Target, subunit S of a restriction endonuclease from Gammaproteobacteria: MDFFEVNSGGTPSKSNLDYWNNGNIPWIKSESCNNKPIYSANNFITEIGLKESSAKLLKPKTTLIALVGATIFKTAFLEFTATTNQNIASIKSKVPDAISDKFIFYYITNLYNKLKLEMNDYGMLNLTTLRQFKVPIPSIKEQKRIISILDKFDTLTNSLSDGLPKEIALRQKQYEYYRDLLLGFDN

Starting design, an 89-residue minibinder: GLSLEEVAEEAIPELISLARKLEPDGSKEVSFNISNFTVNGFLYKDPDDLSLVAVAVFIRNGEIVGPLKVDVASSGEIKVRFRDLELEQ

The site is a mostly helical surface of the target. Ile149, Phe153, Leu156, Tyr177, Tyr178, Leu181 and Leu182 form a hydrophobic patch, bordered by Lys141, Arg145, Lys152 and Gln174. The binder lays a β-sheet across it. Every structure and outcome here is computed, and none is measured.

Each trial makes one mutation in the binder and compares it with the reference, the best design so far, which at first is the starting design.

## Trial 1: Phe42Tyr

Q: Binder Phe42, on strand 2, rests against target Ile149, Phe153, Leu156 and Tyr178. How would Phe42Tyr change the binder's engagement with the target?

A: It greatly weakens predicted engagement, and no reliable pose emerges. Tyrosine adds only a hydroxyl, but this snug, oily pocket probably offers it neither room nor a hydrogen-bond partner.

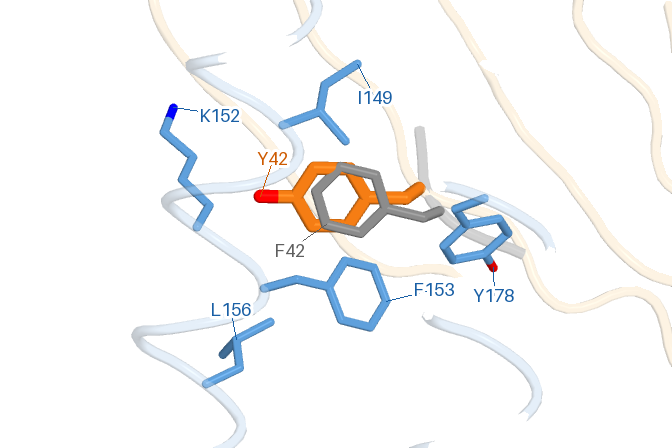
Phe42Tyr, with the old side chain gray, the new one orange, and target Ile149, Lys152, Phe153, Leu156 and Tyr178 blue. Here and below, any dashes link polar atoms that lie close in one sampled model; some don't hold up in repeat predictions, and the text doesn't count them.

## Trial 2: Val55Glu

Q: Binder Val55, on strand 3, sits against target Tyr178, Leu181 and Leu182. What's the binding outcome of Val55Glu?

A: A large predicted reduction, with the binder's placement now uncertain. Burying a carboxylate among these side chains would likely strip away its water without supplying a compensating charge.

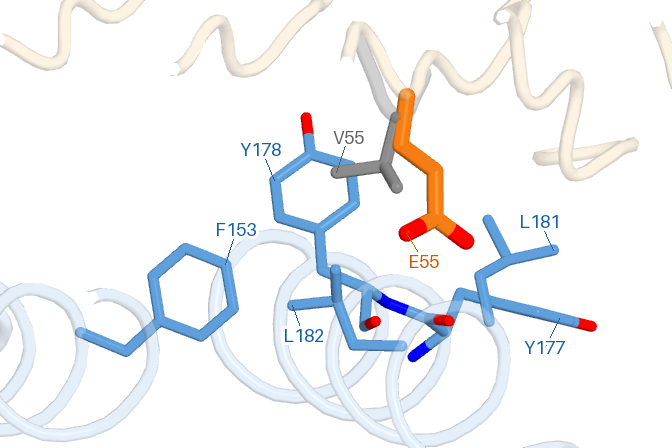
Val55Glu laid onto the reference pose, near target Phe153, Tyr177, Tyr178, Leu181 and Leu182.

## Trial 3: Ala56Leu

Q: Binder Ala56, on strand 3, only grazes target Tyr178 and Leu181. Does Ala56Leu reduce binding to the target?

A: Yes, predicted binding falls sharply, leaving no dependable pose. Side chains alternate sides along a strand, and both neighbors face the target. Position 56 therefore probably points into the binder, where extra bulk could distort the sheet.

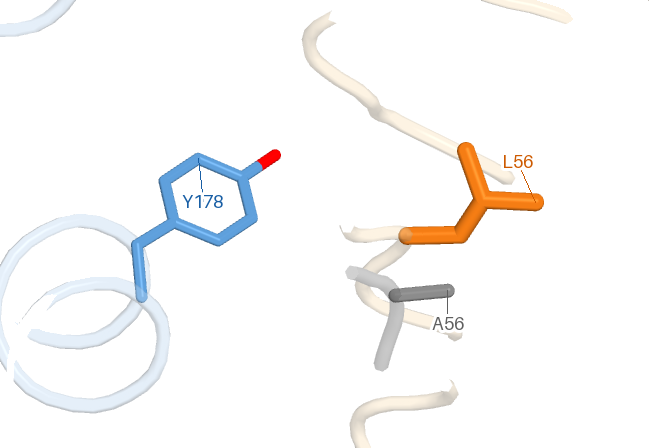
Ala56Leu beside target Tyr178.

## Trial 4: Ala56Arg

Q: With binder Ala56 again at the fringe of target Tyr178 and Leu181, how would Ala56Arg change engagement?

A: It weakens modelled engagement severely, and the complex cannot be placed with confidence. Since oily leucine and charged arginine both fare badly, size is the likely shared problem.

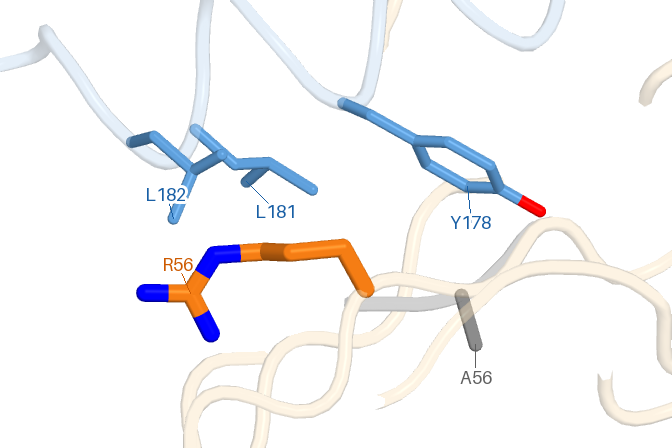
Ala56Arg laid onto the reference pose, near target Tyr178, Leu181 and Leu182.

## Trial 5: Ser27Pro

Q: Binder Ser27, on strand 1, lies against target Lys152. What's the binding outcome of Ser27Pro?

A: A steep predicted reduction, with no trustworthy arrangement of the chains. Proline removes a backbone NH and restricts backbone angles, so it may disrupt the strand as well as the local contact.

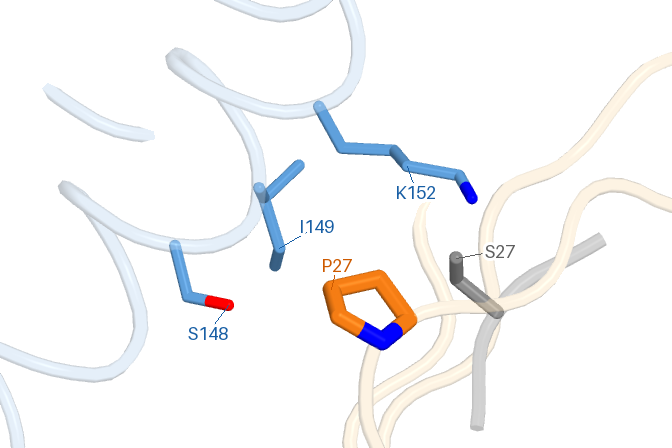
Ser27Pro near target Ser148, Ile149 and Lys152.

## Trial 6: Phe42Leu

Q: Binder Phe42 fills the space among target Ile149, Phe153, Leu156 and Tyr178. Does Phe42Leu reduce binding?

A: Yes, it reduces predicted binding, though less than tyrosine does. Leucine keeps Phe153 and Tyr178 but no longer reaches Ile149 or Leu156. Binder Glu29 also loses its hydrogen bond and packing with target Tyr175, while binder Tyr44 picks up target Ser148. Leucine seems to have suitable chemistry but too little reach to fill the pocket.

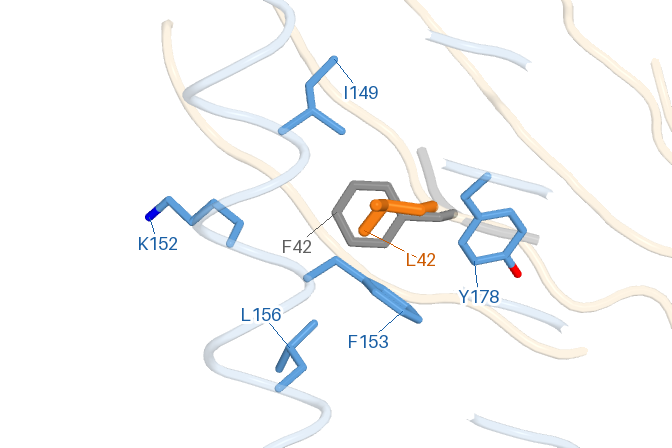
Phe42Leu among target Ile149, Lys152, Phe153, Leu156 and Tyr178.

## Trial 7: Gly41Phe

Q: Binder Gly41, on strand 2, makes a backbone hydrogen bond to target Tyr178. How would Gly41Phe change engagement?

A: It drastically weakens predicted engagement, and the pose becomes unreliable. A ring where there was no side chain may crowd the binder's own structure and displace the stretch that carries Asn40 and Phe42.

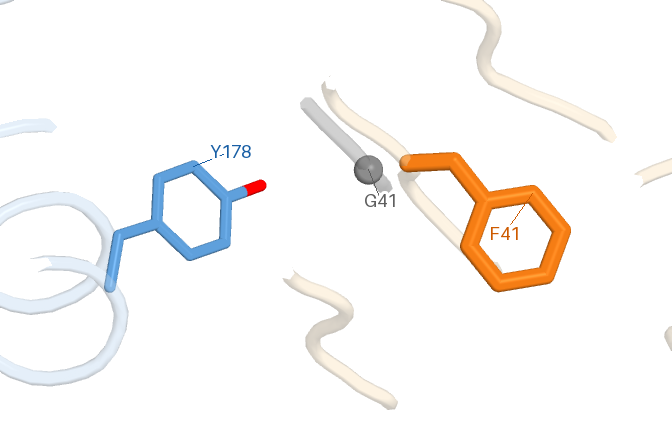
Gly41Phe laid onto the reference pose, beside target Tyr178.

## Trial 8: Glu14Arg

Q: Binder Glu14, in helix 1, has no lasting contact with the target. What's the binding outcome of Glu14Arg?

A: A predicted improvement, so Glu14Arg joins the reference. Arginine makes no consistent target contact either, so the contacts do not explain the gain. Reversing a charge on this acidic binder might help its own fold, but that is conjecture.

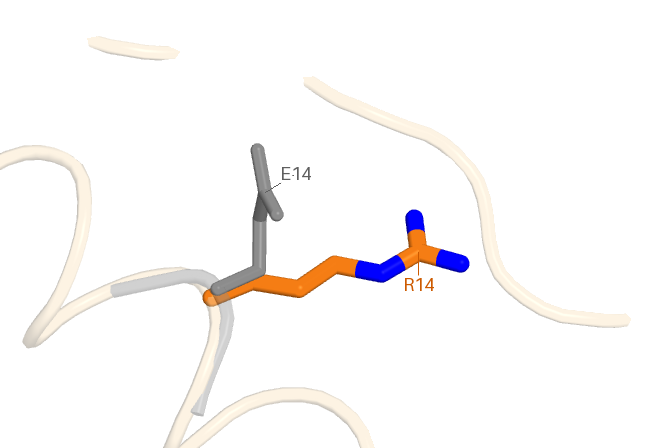
Glu14Arg, with no target residue close enough to draw.

## Trial 9: Asn36Glu

Q: Binder Asn36 lies in a loop, without any regular target contact. Does Asn36Glu reduce binding?

A: No, it increases predicted binding, and the reference now carries both Glu14Arg and Asn36Glu. Glutamate also stays clear of the target, so the benefit is presumably indirect. The two gains shift charge in opposite directions, which argues against a simple net-charge rule.

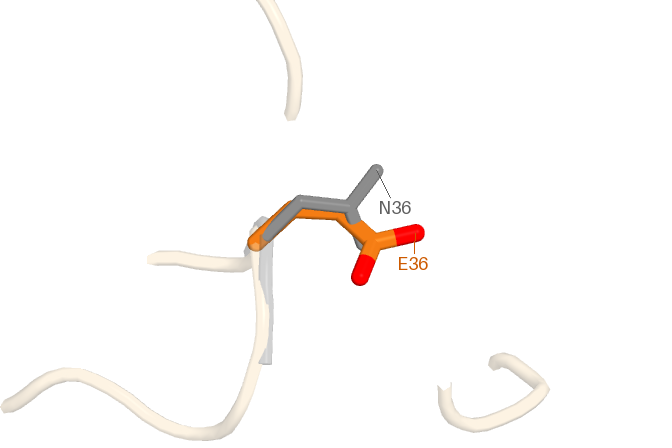
Asn36Glu, with no target residue within drawing range.

## Trial 10: Phe42Trp

Q: In the current reference, binder Phe42 touches target Lys152 as well as Ile149, Phe153, Leu156 and Tyr178. How would Phe42Trp change engagement?

A: It strongly weakens computed engagement, and no convincing pose remains. The double ring is probably too large. Taken with tyrosine and leucine, this suggests a pocket closely matched to phenylalanine in both size and polarity.

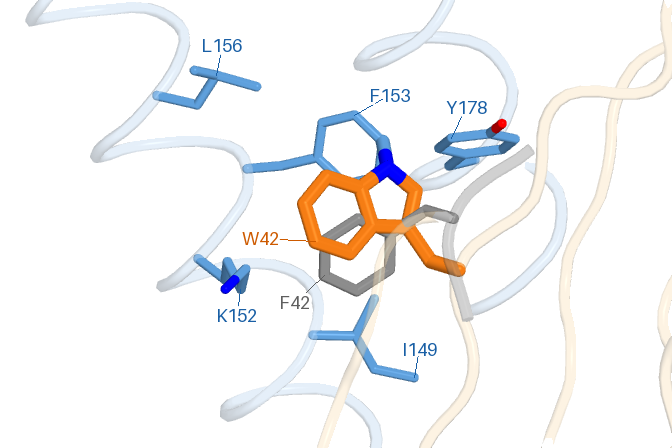
Phe42Trp among target Ile149, Lys152, Phe153, Leu156 and Tyr178.

## Trial 11: Ser51Asn

Q: Binder Ser51, on strand 3, hydrogen-bonds to target Arg145 in the reference. What's the binding outcome of Ser51Asn?

A: A large predicted reduction, with the docking left in doubt. Asparagine can also accept a hydrogen bond, but its longer side chain may put the oxygen in the wrong place or crowd the arginine.

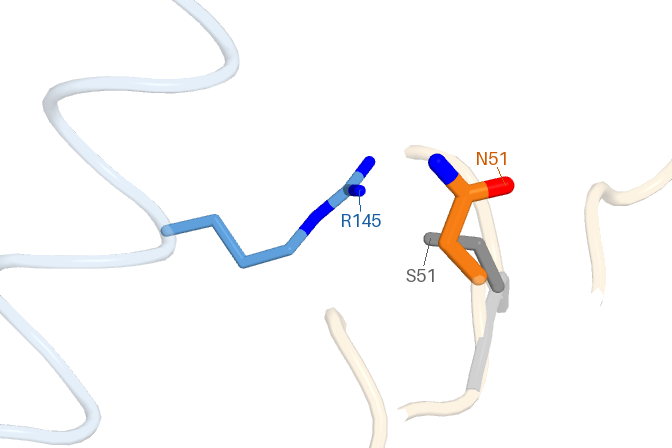
Ser51Asn laid onto the reference pose, beside target Arg145.

## Trial 12: Asp49Gln

Q: Binder Asp49, in a loop, lies against target Lys141 and forms salt bridges with it and Arg145. Does Asp49Gln reduce binding?

A: Yes, predicted binding drops heavily, and the binder has no well-defined position. Neutral glutamine cannot form salt bridges, which is the likeliest cause, although its extra length could also disturb the loop.

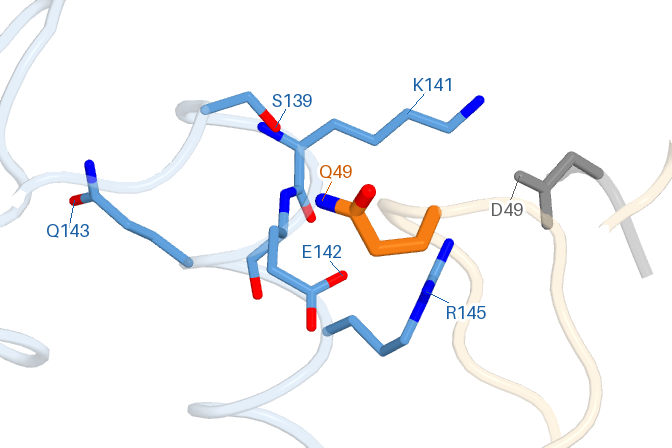
Asp49Gln laid onto the reference pose, near target Ser139, Lys141, Glu142, Gln143 and Arg145.

## Trial 13: Glu86Tyr

Q: Binder Glu86, in the C-terminal tail, makes no persistent target contact. How would Glu86Tyr change engagement?

A: It leaves predicted engagement essentially unchanged, and the reference keeps glutamate. Tyrosine finds no stable partner on the target, so this position is probably exposed enough to accept either residue.

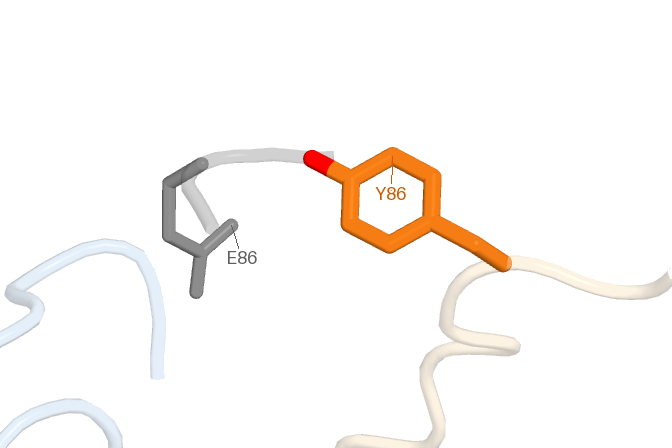
Glu86Tyr, with the earlier binder laid onto the new pose and no target residue near enough to draw.

## Trial 14: Asp25Trp

Q: Binder Asp25, on strand 1, just brushes target Lys152. What's the binding outcome of Asp25Trp?

A: A major predicted reduction, without a credible pose. So light a contact hardly explains it. The mutation may remove a longer-range attraction to the lysine, introduce a clash or unsettle the binder's local structure.

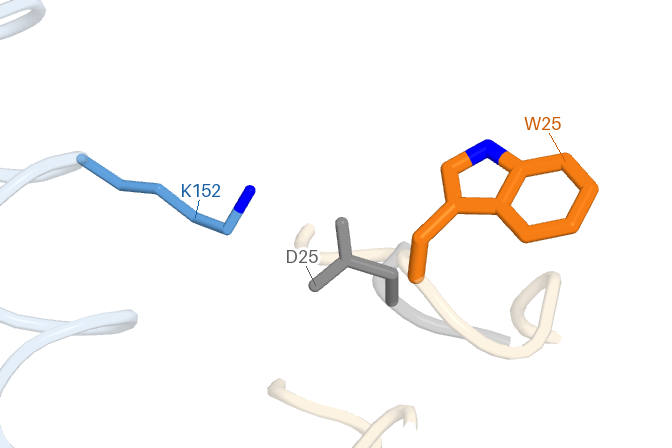
Asp25Trp laid onto the reference pose, near target Lys152.

## Trial 15: Ser51Thr

Q: The hydroxyl-bearing binder Ser51 is hydrogen-bonded to target Arg145. Does Ser51Thr reduce binding?

A: Yes, it greatly reduces predicted binding, and the pose is no longer dependable. Threonine keeps the hydroxyl, but its added methyl may clash or turn that group away. Together with asparagine, it suggests that hydrogen-bonding ability is not enough here and the side chain must also be small.

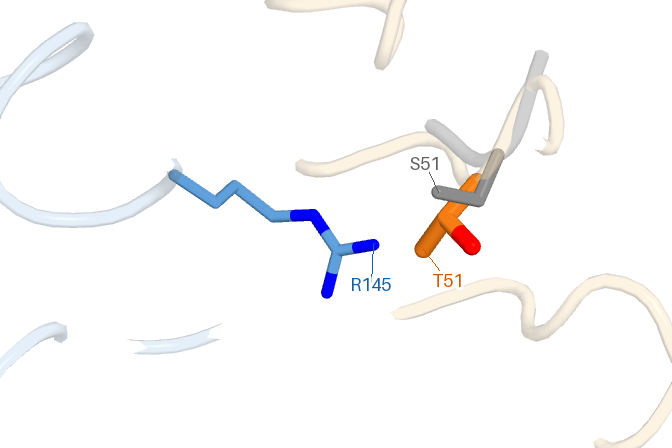
Ser51Thr beside target Arg145.

## Trial 16: Ala56Leu

Q: Binder Ala56 still only skims target Tyr178 and Leu181. How would Ala56Leu change engagement now that the reference carries Arg14 and Glu36?

A: It weakens predicted engagement, though less severely than in trial 3. This time a pose holds, with leucine touching the same residues just as lightly and binder Arg83 gaining a salt bridge to target Asp180. The bulk adds no useful packing against the target and probably still strains the binder, which the newer background may tolerate better.

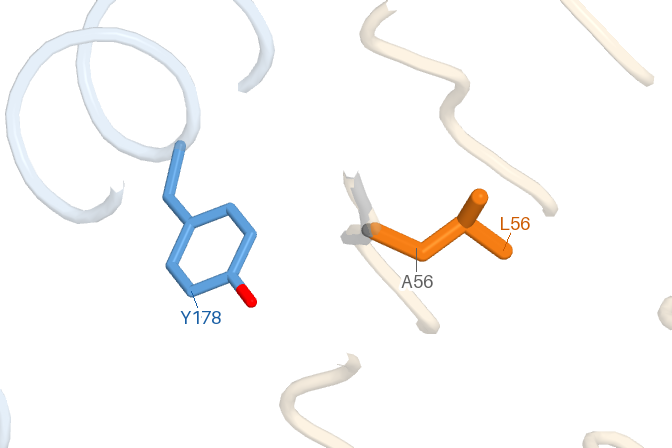
Ala56Leu in the updated reference, beside target Tyr178.

## Trial 17: Gln89Met

Q: Binder Gln89, the C-terminal residue, has no sustained target contact. What's the binding outcome of Gln89Met?

A: A predicted reduction. Methionine does not settle on the target either, and binder Asp49 loses its packing against target Lys141. The contacts do not show how a change at the chain's end would cause this.

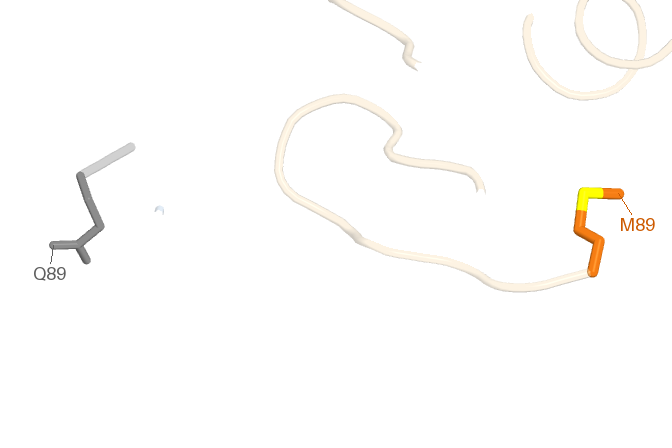
Gln89Met, with the earlier binder laid onto the new pose and no target residue close enough to show.

## Trial 18: Val57His

Q: Binder Val57, on strand 3, nestles against target Gln174, Tyr177 and Tyr178. Does Val57His reduce binding?

A: Yes, predicted binding falls steeply, with no secure placement of the binder. Valine is compact and well suited to strands, whereas the larger, polar histidine ring probably fits poorly against the tyrosines.

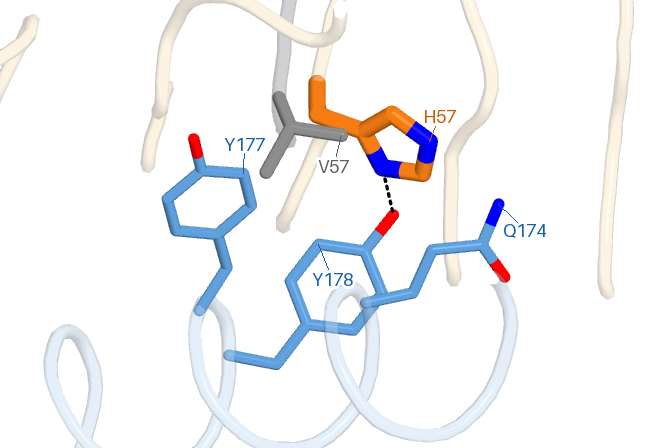
Val57His among target Gln174, Tyr177 and Tyr178.

## What the target wants

The best design carries Glu14Arg and Asn36Glu. It has a confidently modelled interface and is predicted to bind far better than the starting design.

Final sequence: GLSLEEVAEEAIPRLISLARKLEPDGSKEVSFNISEFTVNGFLYKDPDDLSLVAVAVFIRNGEIVGPLKVDVASSGEIKVRFRDLELEQ

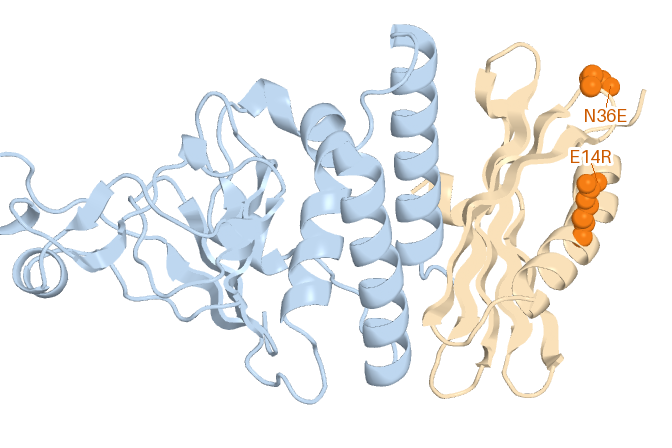
The final complex, with the target pale blue, the binder pale orange, and the side chains changed by Glu14Arg and Asn36Glu as orange spheres.

The predictions favor a closely fitted hydrophobic center. Binder position 42 does best as phenylalanine, spanning target Ile149, Lys152, Phe153, Leu156 and Tyr178. Positions 55 and 57 suit compact, nonpolar valines against the surface around target Tyr177, Tyr178 and Leu181. Binder Tyr44, Val53, Ile64 and Pro67 extend this packing, although no trial tests them.

At the rim, the predictions favor a negative charge at binder position 49, facing target Lys141 and Arg145, and a small serine at 51 to hydrogen-bond with Arg145. Other polar links, also untested, join binder Asp46 to target Arg145, binder Glu29 to target Arg171 and Tyr175, binder Asn40 to target Gln174 and Tyr178, and binder Arg81 to the target backbone at Leu181 and Gly184.

The models disfavor polar or charged groups in the center, a larger or smaller residue at binder position 42, added bulk at 25, 41, 51 or 56, proline at 27 and methionine at 89. What they favor is keeping the binding face intact, with Arg14 and Glu36 away from it, for reasons the contacts leave unexplained.